The binder covers a patch on a general stress protein from Virgibacillus, where a helix, several strands and their connecting loops present hydrophobic side chains among charged ones.

Target sequence: MSPSTKHVGTYEQEEEVLEKLRDLKGQGYKESEVFVMTKNKEDISLVRGTTDTVVQTKEEESWKDKFKHFLVGDDPIRDTLQDMGYDDQQAAVFYDQADSGSLVLFVDQSIPELEERNS

Starting sequence of the 94-residue minibinder: SRRRRRLSAAEADAEIRELLRRARRILLRTGKASGLQIFLILAFMDWMVDDAPDDDAYVRRVRTILRRRGFPDDVIDEAARILRRLYRIAKRRR

Backbone model:
């Protein structure tokens, strides 16, 4: 039922995104748990924060494999959003927001041990 | 004094934002990424400050990320000098 990520905001201004990223860090998220969808020239791309340490578990969903690096290539973003668990209408809304120049932010919520960030 | 020991939080944040703008200009010259993508790369580099034990470790991560993104070494070196300064200011803020 719930997607493996949570949409935490859509922002038109870079300053809003910088402040939101700082807020997420203050809440205990790791950079590898943050995804940002943005327009790159004519294409929409999804950017994951870098990871210093990879949690090598079977629970890491396969769509995350393409985010082992800082940026993702030209994979179909609509398919990736559906793999996260969003339906077609939700995926279209997020895609249209990014295509209009907004930055769309998500956080990972698929693995419970990733939520032990307050210690 | 002109020592950097006691910047206010607001002064440190303003200097960090200026350093990010300078690094953005350097990276943008290459045409390797859009302005928004460069902004995101640099925002996560600001995020990473607390995860590095010292400025050398921080700069090594910065260089690795920028190299993987395809930036040439001379541009990486220039950006890394800026981001090392950002690290030192951000760590002193805490």
């Amino acid at each position: 039922m719930s997607p493996s990520t949570k949409h935490v905001g859509t922002y038109e201004q870079e300053e809003e995104v910088l402040e939101k990223l700082r807020d997420l860090k203050g809440q205990g998220y790791k950079e590898s748990e943050v995804f940002v969808m943005t327009k790159n020239k004519e294409d929409i791309s999804l950017v994951r924060g870098t990871t210093d340490t990879v949690v090598q578990t079977k629970e890491e969903e396969s769509w995350k494999d393409k985010f082992k690096h800082f940026l993702v290539g030209d994979d179909p973003i609509r398919d990736t959003l559906q793999d996260m668990g969003y339906d077609d209408q939700q995926a279209a809304v997020f895609y249209d927001q990014a295509d209009s120049g907004s930055l769309v932010l998500f956080v990972d919520q698929s693995i419970p041990e990733l939520e032990e960030r307050n210690s | 004094s002109r020592r950097r020991r006691r910047l206010s939080a607001a002064e440190a944040d303003a200097e960090i934002r200026e350093l990010l703008r300078r690094a953005r200009r350097i990276l943008l010259r290459t045409g390797k990424a859009s302005g928004l993508q460069i902004f995101l790369i640099l925002a996560f580099m600001d995020w990473m400050v607390d995860d590095a034990p010292d400025d050398d470790a921080y700069v090594r991560r910065v260089r690795t990320i920028l190299r993987r993104r395809g930036f040439p070494d001379d541009v990486i070196d220039e950006a890394a000098r800026i981001l090392r300064r950002l690290y030192r200011i951000a760590k002193r803020r805490r």

The binder lays its second helix across this patch, with its first and third helices on either side. All structures and binding effects described here are computed, not measured. The starting design is the first running best.

F44H+D51S is worth a look, because it greatly impairs predicted binding. Binder Phe44, on the second helix, rests against target Leu21, Glu31, Val34, Val36 and Gly49, while binder Asp51 sits near the similarly charged target Glu31. The new design cannot be placed reliably on the target and is dropped. Polar histidine plausibly suits this largely hydrophobic site poorly, although neither replacement is tested alone.

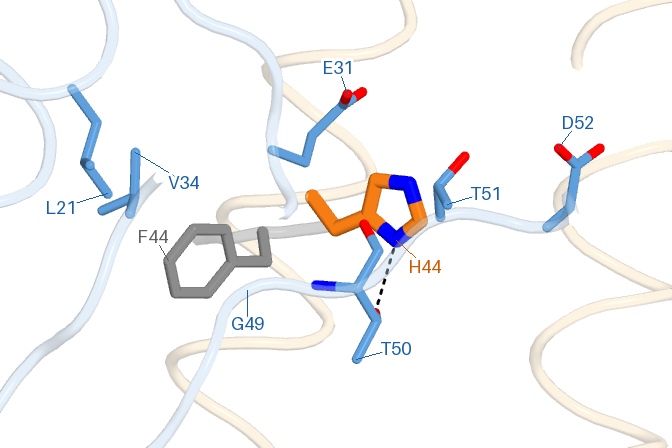
F44H near target Leu21, Glu31 and Val34, with the old side chain gray, the new one orange and target residues blue. Here and below, any dashes link polar atoms that lie close in one sampled model; a bond that most other predictions lack is treated as absent in the text.

If I had to sum up the prediction for Q37L+R69Y in a word, it'd be better. Leucine keeps the contact that binder Gln37 makes with target Asn40, and on the third helix, position 69 moves from target Leu71 to Phe70. Binder Gly31 and Ser34 also gain backbone hydrogen bonds to target Lys41 and Asn40, respectively. The binder's loop may be better seated, but the credit belongs to the pair, and both replacements enter the running best.

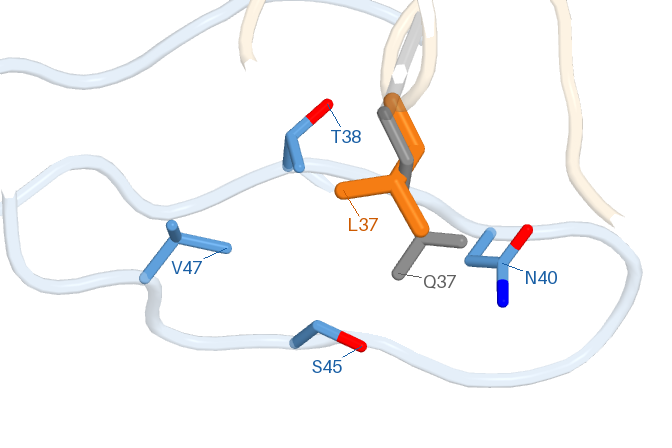
Q37L beside target Thr38, Asn40, Ser45 and Val47.

When L36F+R68Q is introduced into the running best, predicted binding declines. Binder position 36, early in the second helix, still touches target Glu14 but trades Gly101 for Leu103. Glutamine gives up the hydrogen bond from binder Arg68 to the target Asp52 backbone, and binder Asp13 loses its salt bridge with target Arg22. Either replacement could be responsible, and neither is kept.

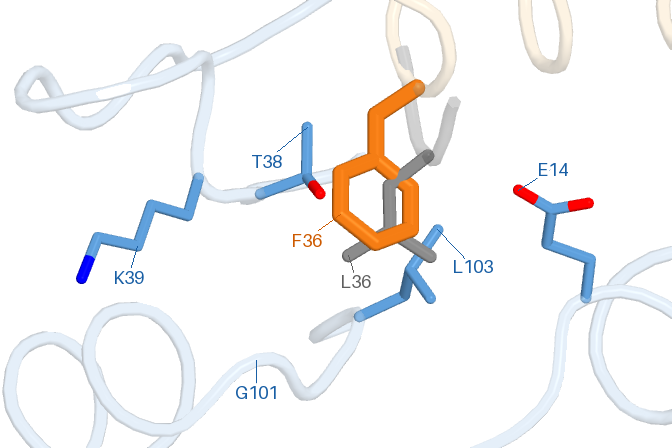
L36F among target Glu14, Gly101 and Leu103.

M48R, when placed in the running best, shifts modelled binding unfavorably. Binder Met48 only grazes target Glu31, whereas arginine lies against it and forms a salt bridge. Binder Arg61 also gains a salt bridge with target Asp52. The contacts do not explain the decline, a reminder that extra charge pairs need not help. Methionine stays.

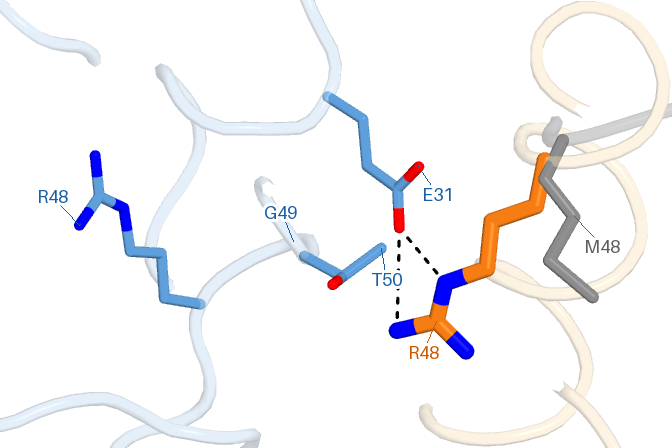
M48R near target Glu31, Arg48 and Gly49.

Variant R17T is predicted to lower affinity. On the first helix, binder Arg17 forms salt bridges with target Glu15 and Glu19 and touches Leu18, although it also lies near the positive Arg22. Short, uncharged threonine holds no lasting contact. Reaching the acidic residues apparently outweighs any repulsion, so arginine is retained.

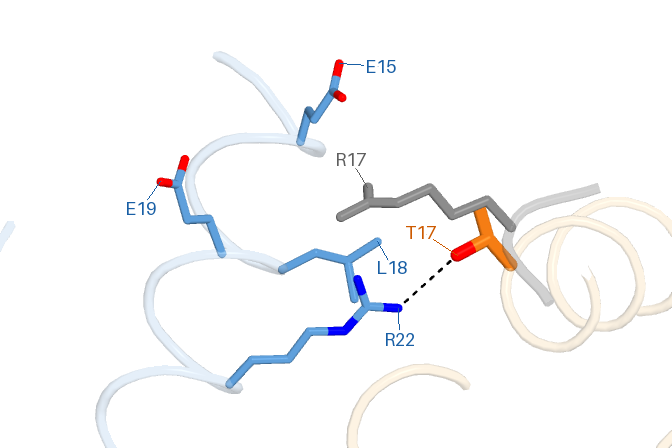
R17T facing target Glu15, Leu18, Glu19 and Arg22.

With W47Q on the binder, predicted affinity falls far below that of the running best. Binder Trp47, late in the second helix, spreads across target Leu21, Leu24, Lys25, Tyr29, Lys30, Glu31 and Val34, with a backbone hydrogen bond to Lys25. The glutamine design has no dependable bound arrangement and is discarded. A narrow polar side chain probably cannot replace the broad indole ring.

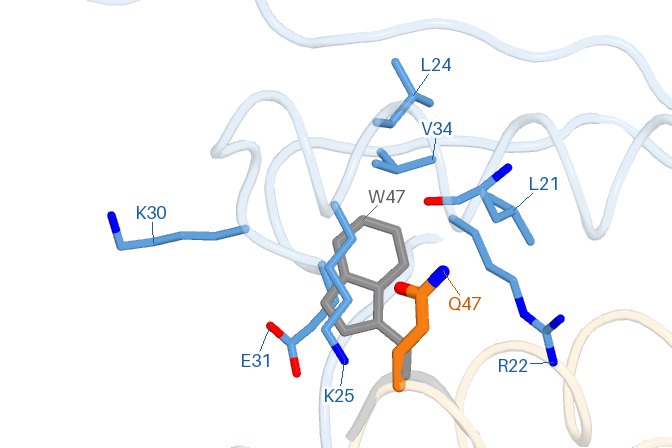
W47Q laid onto the earlier design's pose, near target Leu21, Lys25, Glu31 and Val34.

A43K merits a look, because it severely impairs computed binding. Binder Ala43, midway along the second helix, just brushes target Leu18 and Leu21. Lysine presses against Leu18, while binder Leu40 loses target Val47 and binder Phe44 loses target Leu21. A long, charged side chain likely crowds this hydrophobic spot and disturbs its neighbors. Alanine stays.

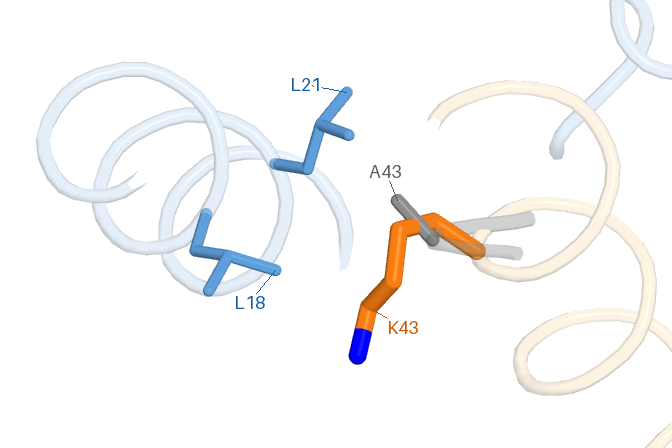
A43K beside target Leu18 and Leu21.

In a word, the prediction for L40I is neutral. Binder Leu40 reaches from the second helix to Val36 and Val47 on the target's strands. Isoleucine keeps these contacts and adds target Leu103. An equally large hydrophobic side chain seems to do the same job, and the running best is unchanged.

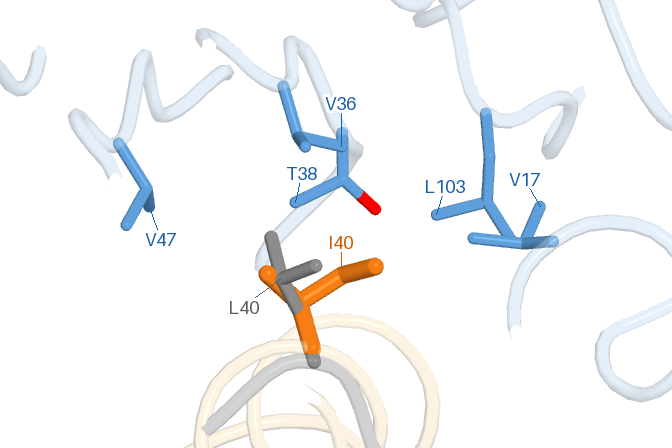
L40I among target Val36, Val47 and Leu103.

When A43I goes into the running best, predicted binding declines steeply. Isoleucine makes fuller contact with target Leu18 and Leu21 than alanine does, but binder Phe44 again loses target Leu21. Since both a charged and a hydrophobic replacement fare badly, size is the likely problem. Alanine is kept, its light contact perhaps reflecting a tight space where the helices meet.

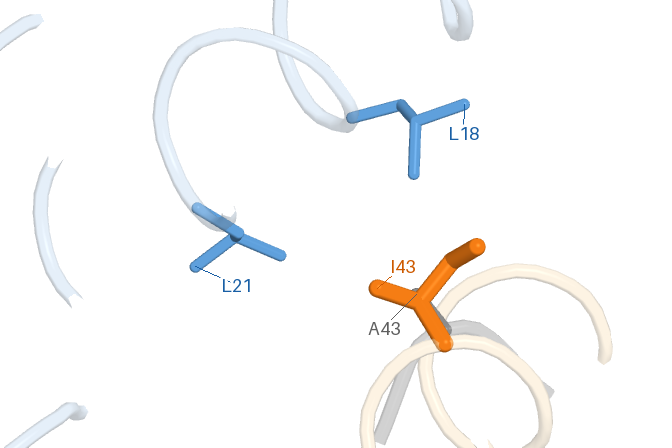
A43I beside target Leu18 and Leu21.

W47E, placed in the running best, moves predicted binding sharply downward. It removes the ring covering target Leu21, Leu24 and Val34, and no trustworthy complex emerges. Repulsion from target Glu31 might contribute, but uncharged glutamine fares similarly, which points to the loss of tryptophan itself. The design is set aside.

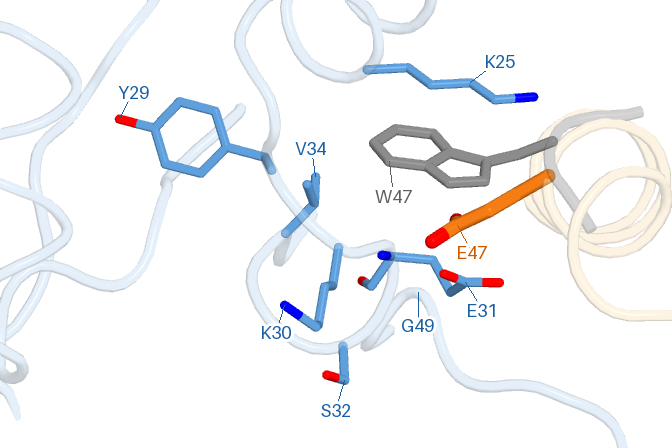
W47E laid onto the earlier design's pose, near target Lys25, Glu31 and Val34.

Variant L36R is predicted to enhance affinity. Binder Leu36 simply touches target Glu14 and Gly101. Arginine forms a salt bridge with Glu14, hydrogen-bonds to the backbone of target Glu12 and Gly101, and lies along Leu103. Its charged tip appears to satisfy the oxygen atoms here while its stem preserves hydrophobic contact. This design becomes the running best.

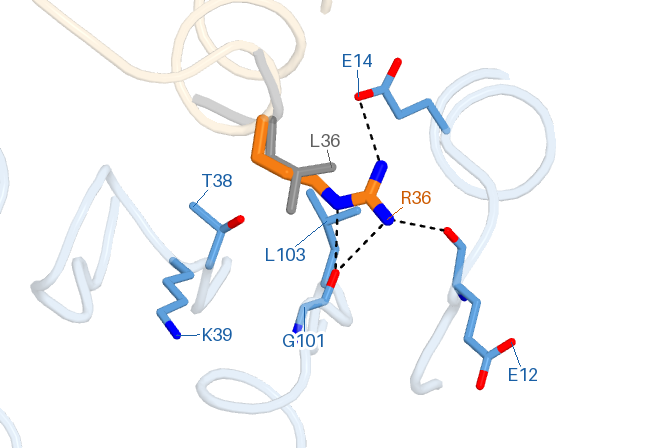
L36R among target Glu12, Glu14, Gly101 and Leu103.

With Y69E on the binder, expected affinity roughly matches the running best. Position 69 leaves target Phe70 for Leu71. Elsewhere, binder Asp51 gains a salt bridge with target Lys25, while binder Gly31 and Ser34 lose their backbone hydrogen bonds to target Lys41 and Asn40. These changes may offset each other, and an aromatic ring seems dispensable here. Tyrosine remains, since glutamate offers no clear advantage.

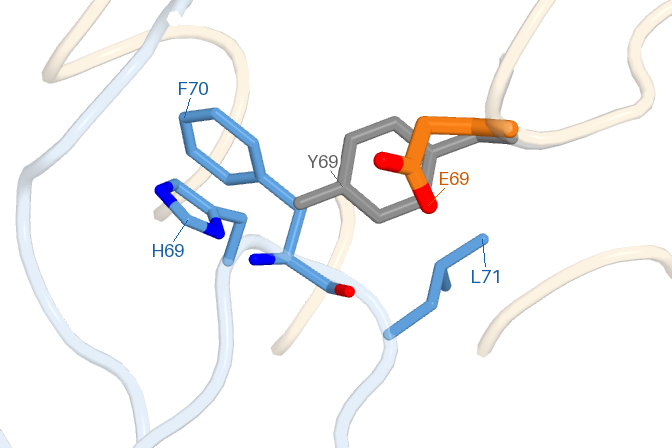
Y69E with the old binder laid onto the new pose, near target His69, Phe70 and Leu71.

L40V is worth a look, because it improves predicted binding. Valine keeps leucine's contacts with target Val36 and Val47. Around it, binder Arg36 gains target Thr38, binder Ser34 hydrogen-bonds to the target Lys41 backbone, and binder Phe44 trades target Leu21 for Val47. Because isoleucine is neutral, smaller size is a likelier cause than branching, perhaps letting the helix settle against the strands. The result also suggests that Phe44 leaving Leu21 cannot alone explain the results at position 43. Valine joins the running best.

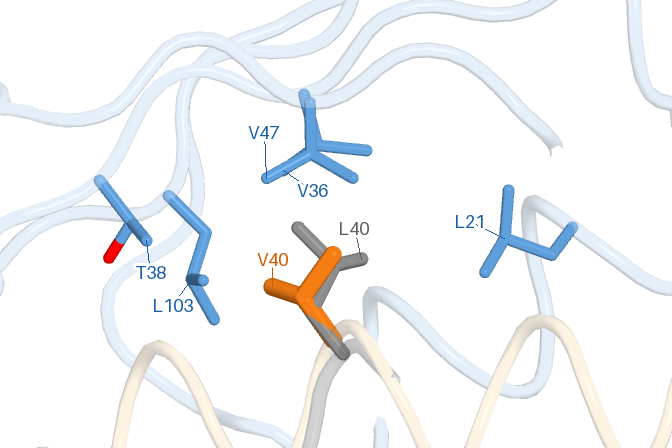
L40V among target Val36, Thr38 and Val47.

Summed up in a word, the prediction for R36A+L37Q is worse. Alanine gives up binder Arg36's salt bridge with target Glu14 and its hydrogen bonds to the backbone of target Glu12 and Gly101. Glutamine at binder position 37 stays against target Asn40 and adds a hydrogen bond to it. Losing arginine is a plausible cause, though the paired replacements cannot be separated. Both are dropped.

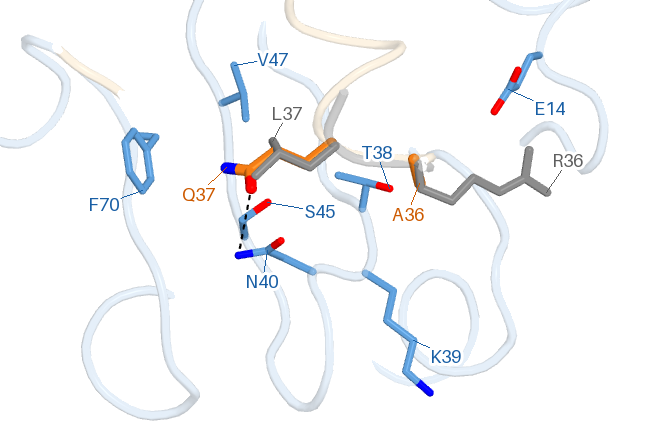
R36A+L37Q near target Glu14, Thr38, Lys39 and Asn40.

When F39K is introduced into the running best, modelled binding drops a long way. Binder Phe39, on the second helix, nestles against target Glu14, Val17, Leu18 and Leu103. Lysine keeps only Glu14 from that group and forms a salt bridge with target Glu15. The charge pair apparently cannot repay the lost hydrophobic contact, so phenylalanine stays.

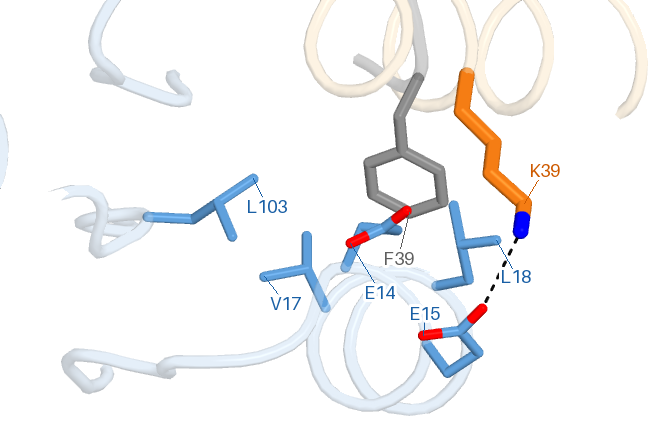
F39K near target Glu14, Glu15, Val17, Leu18 and Leu103.

S34D, when placed in the running best, leaves predicted binding about where it was. Binder Ser34 sits in the loop before the second helix, making backbone-mediated hydrogen bonds with target Asn40 and Lys41. Aspartate preserves them and rests against Lys41, without forming a salt bridge. Either small polar residue seems adequate, and serine is retained.

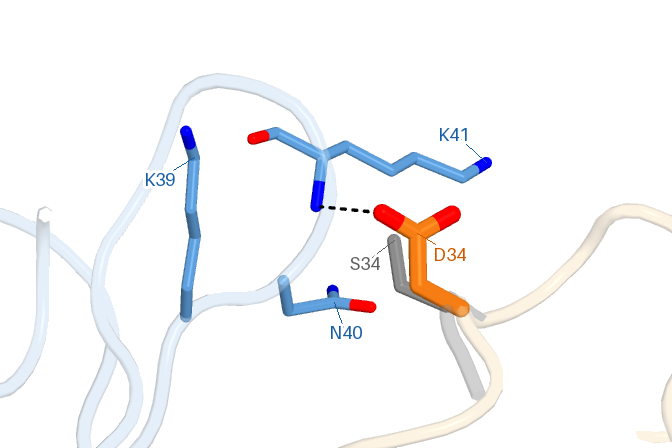
S34D beside target Lys39, Asn40 and Lys41.

Variant F39Q is predicted to lower affinity greatly. Glutamine hydrogen-bonds to target Glu14 but abandons Val17, Leu18 and Leu103. Binder Arg24 and Arg36 also lose their salt bridges with target Glu14. As with lysine, a polar contact seems a poor exchange for covering the hydrophobic patch, and the design is not kept.

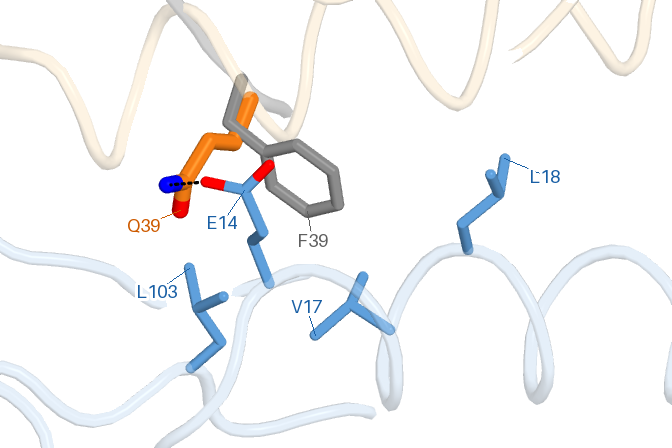
F39Q near target Glu14, Val17, Leu18 and Leu103.

With R36Y on the binder, computed affinity decreases relative to the running best. Tyrosine lies against target Thr38, Lys39 and Gly101, but lacks arginine's salt bridge with Glu14 and its hydrogen bonds to the target backbone. This isolated replacement suggests that arginine's charge and hydrogen bonding matter more than bulk. Arginine stays.

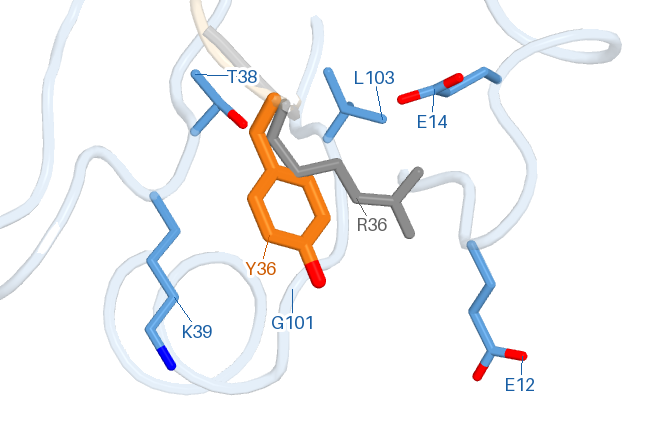
R36Y among target Glu14, Thr38, Lys39 and Gly101.

The best design overall carries L36R+Q37L+L40V+R69Y. It is predicted to bind far better than the starting design, and its interface is modelled with confidence.

Final sequence: SRRRRRLSAAEADAEIRELLRRARRILLRTGKASGRLIFVILAFMDWMVDDAPDDDAYVRRVRTILRRYGFPDDVIDEAARILRRLYRIAKRRR

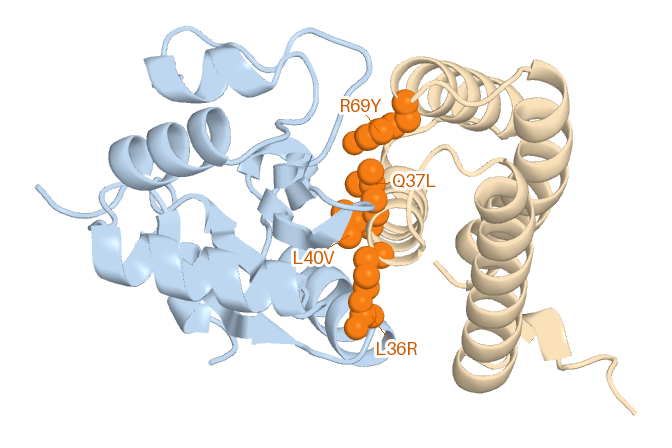
The final complex, with the target pale blue, the binder pale orange and side chains that differ from the start as orange spheres.

The predictions favor a binder whose second helix presents large aromatic side chains with small ones between them. Binder Phe39 covers target Val17, Leu18 and Leu103, and binder Trp47 covers the surface around target Leu21, Leu24 and Val34. Binder Phe44 probably belongs with them, though it is changed only in a pair. Position 43 does best as alanine, and position 40 prefers valine to leucine or isoleucine.

Around this core, the predictions favor arginine at binder position 36, facing target Glu14 and nearby backbone oxygens, and at position 17, reaching the target's acidic helix. Binder Leu37 and Tyr69 help as a pair, although position 69 tolerates glutamate, and position 34 accepts serine or aspartate. What they argue against is replacing the aromatic rings at 39 and 47 with polar side chains, enlarging position 43, or assuming that a new salt bridge, such as one from position 48, is an improvement.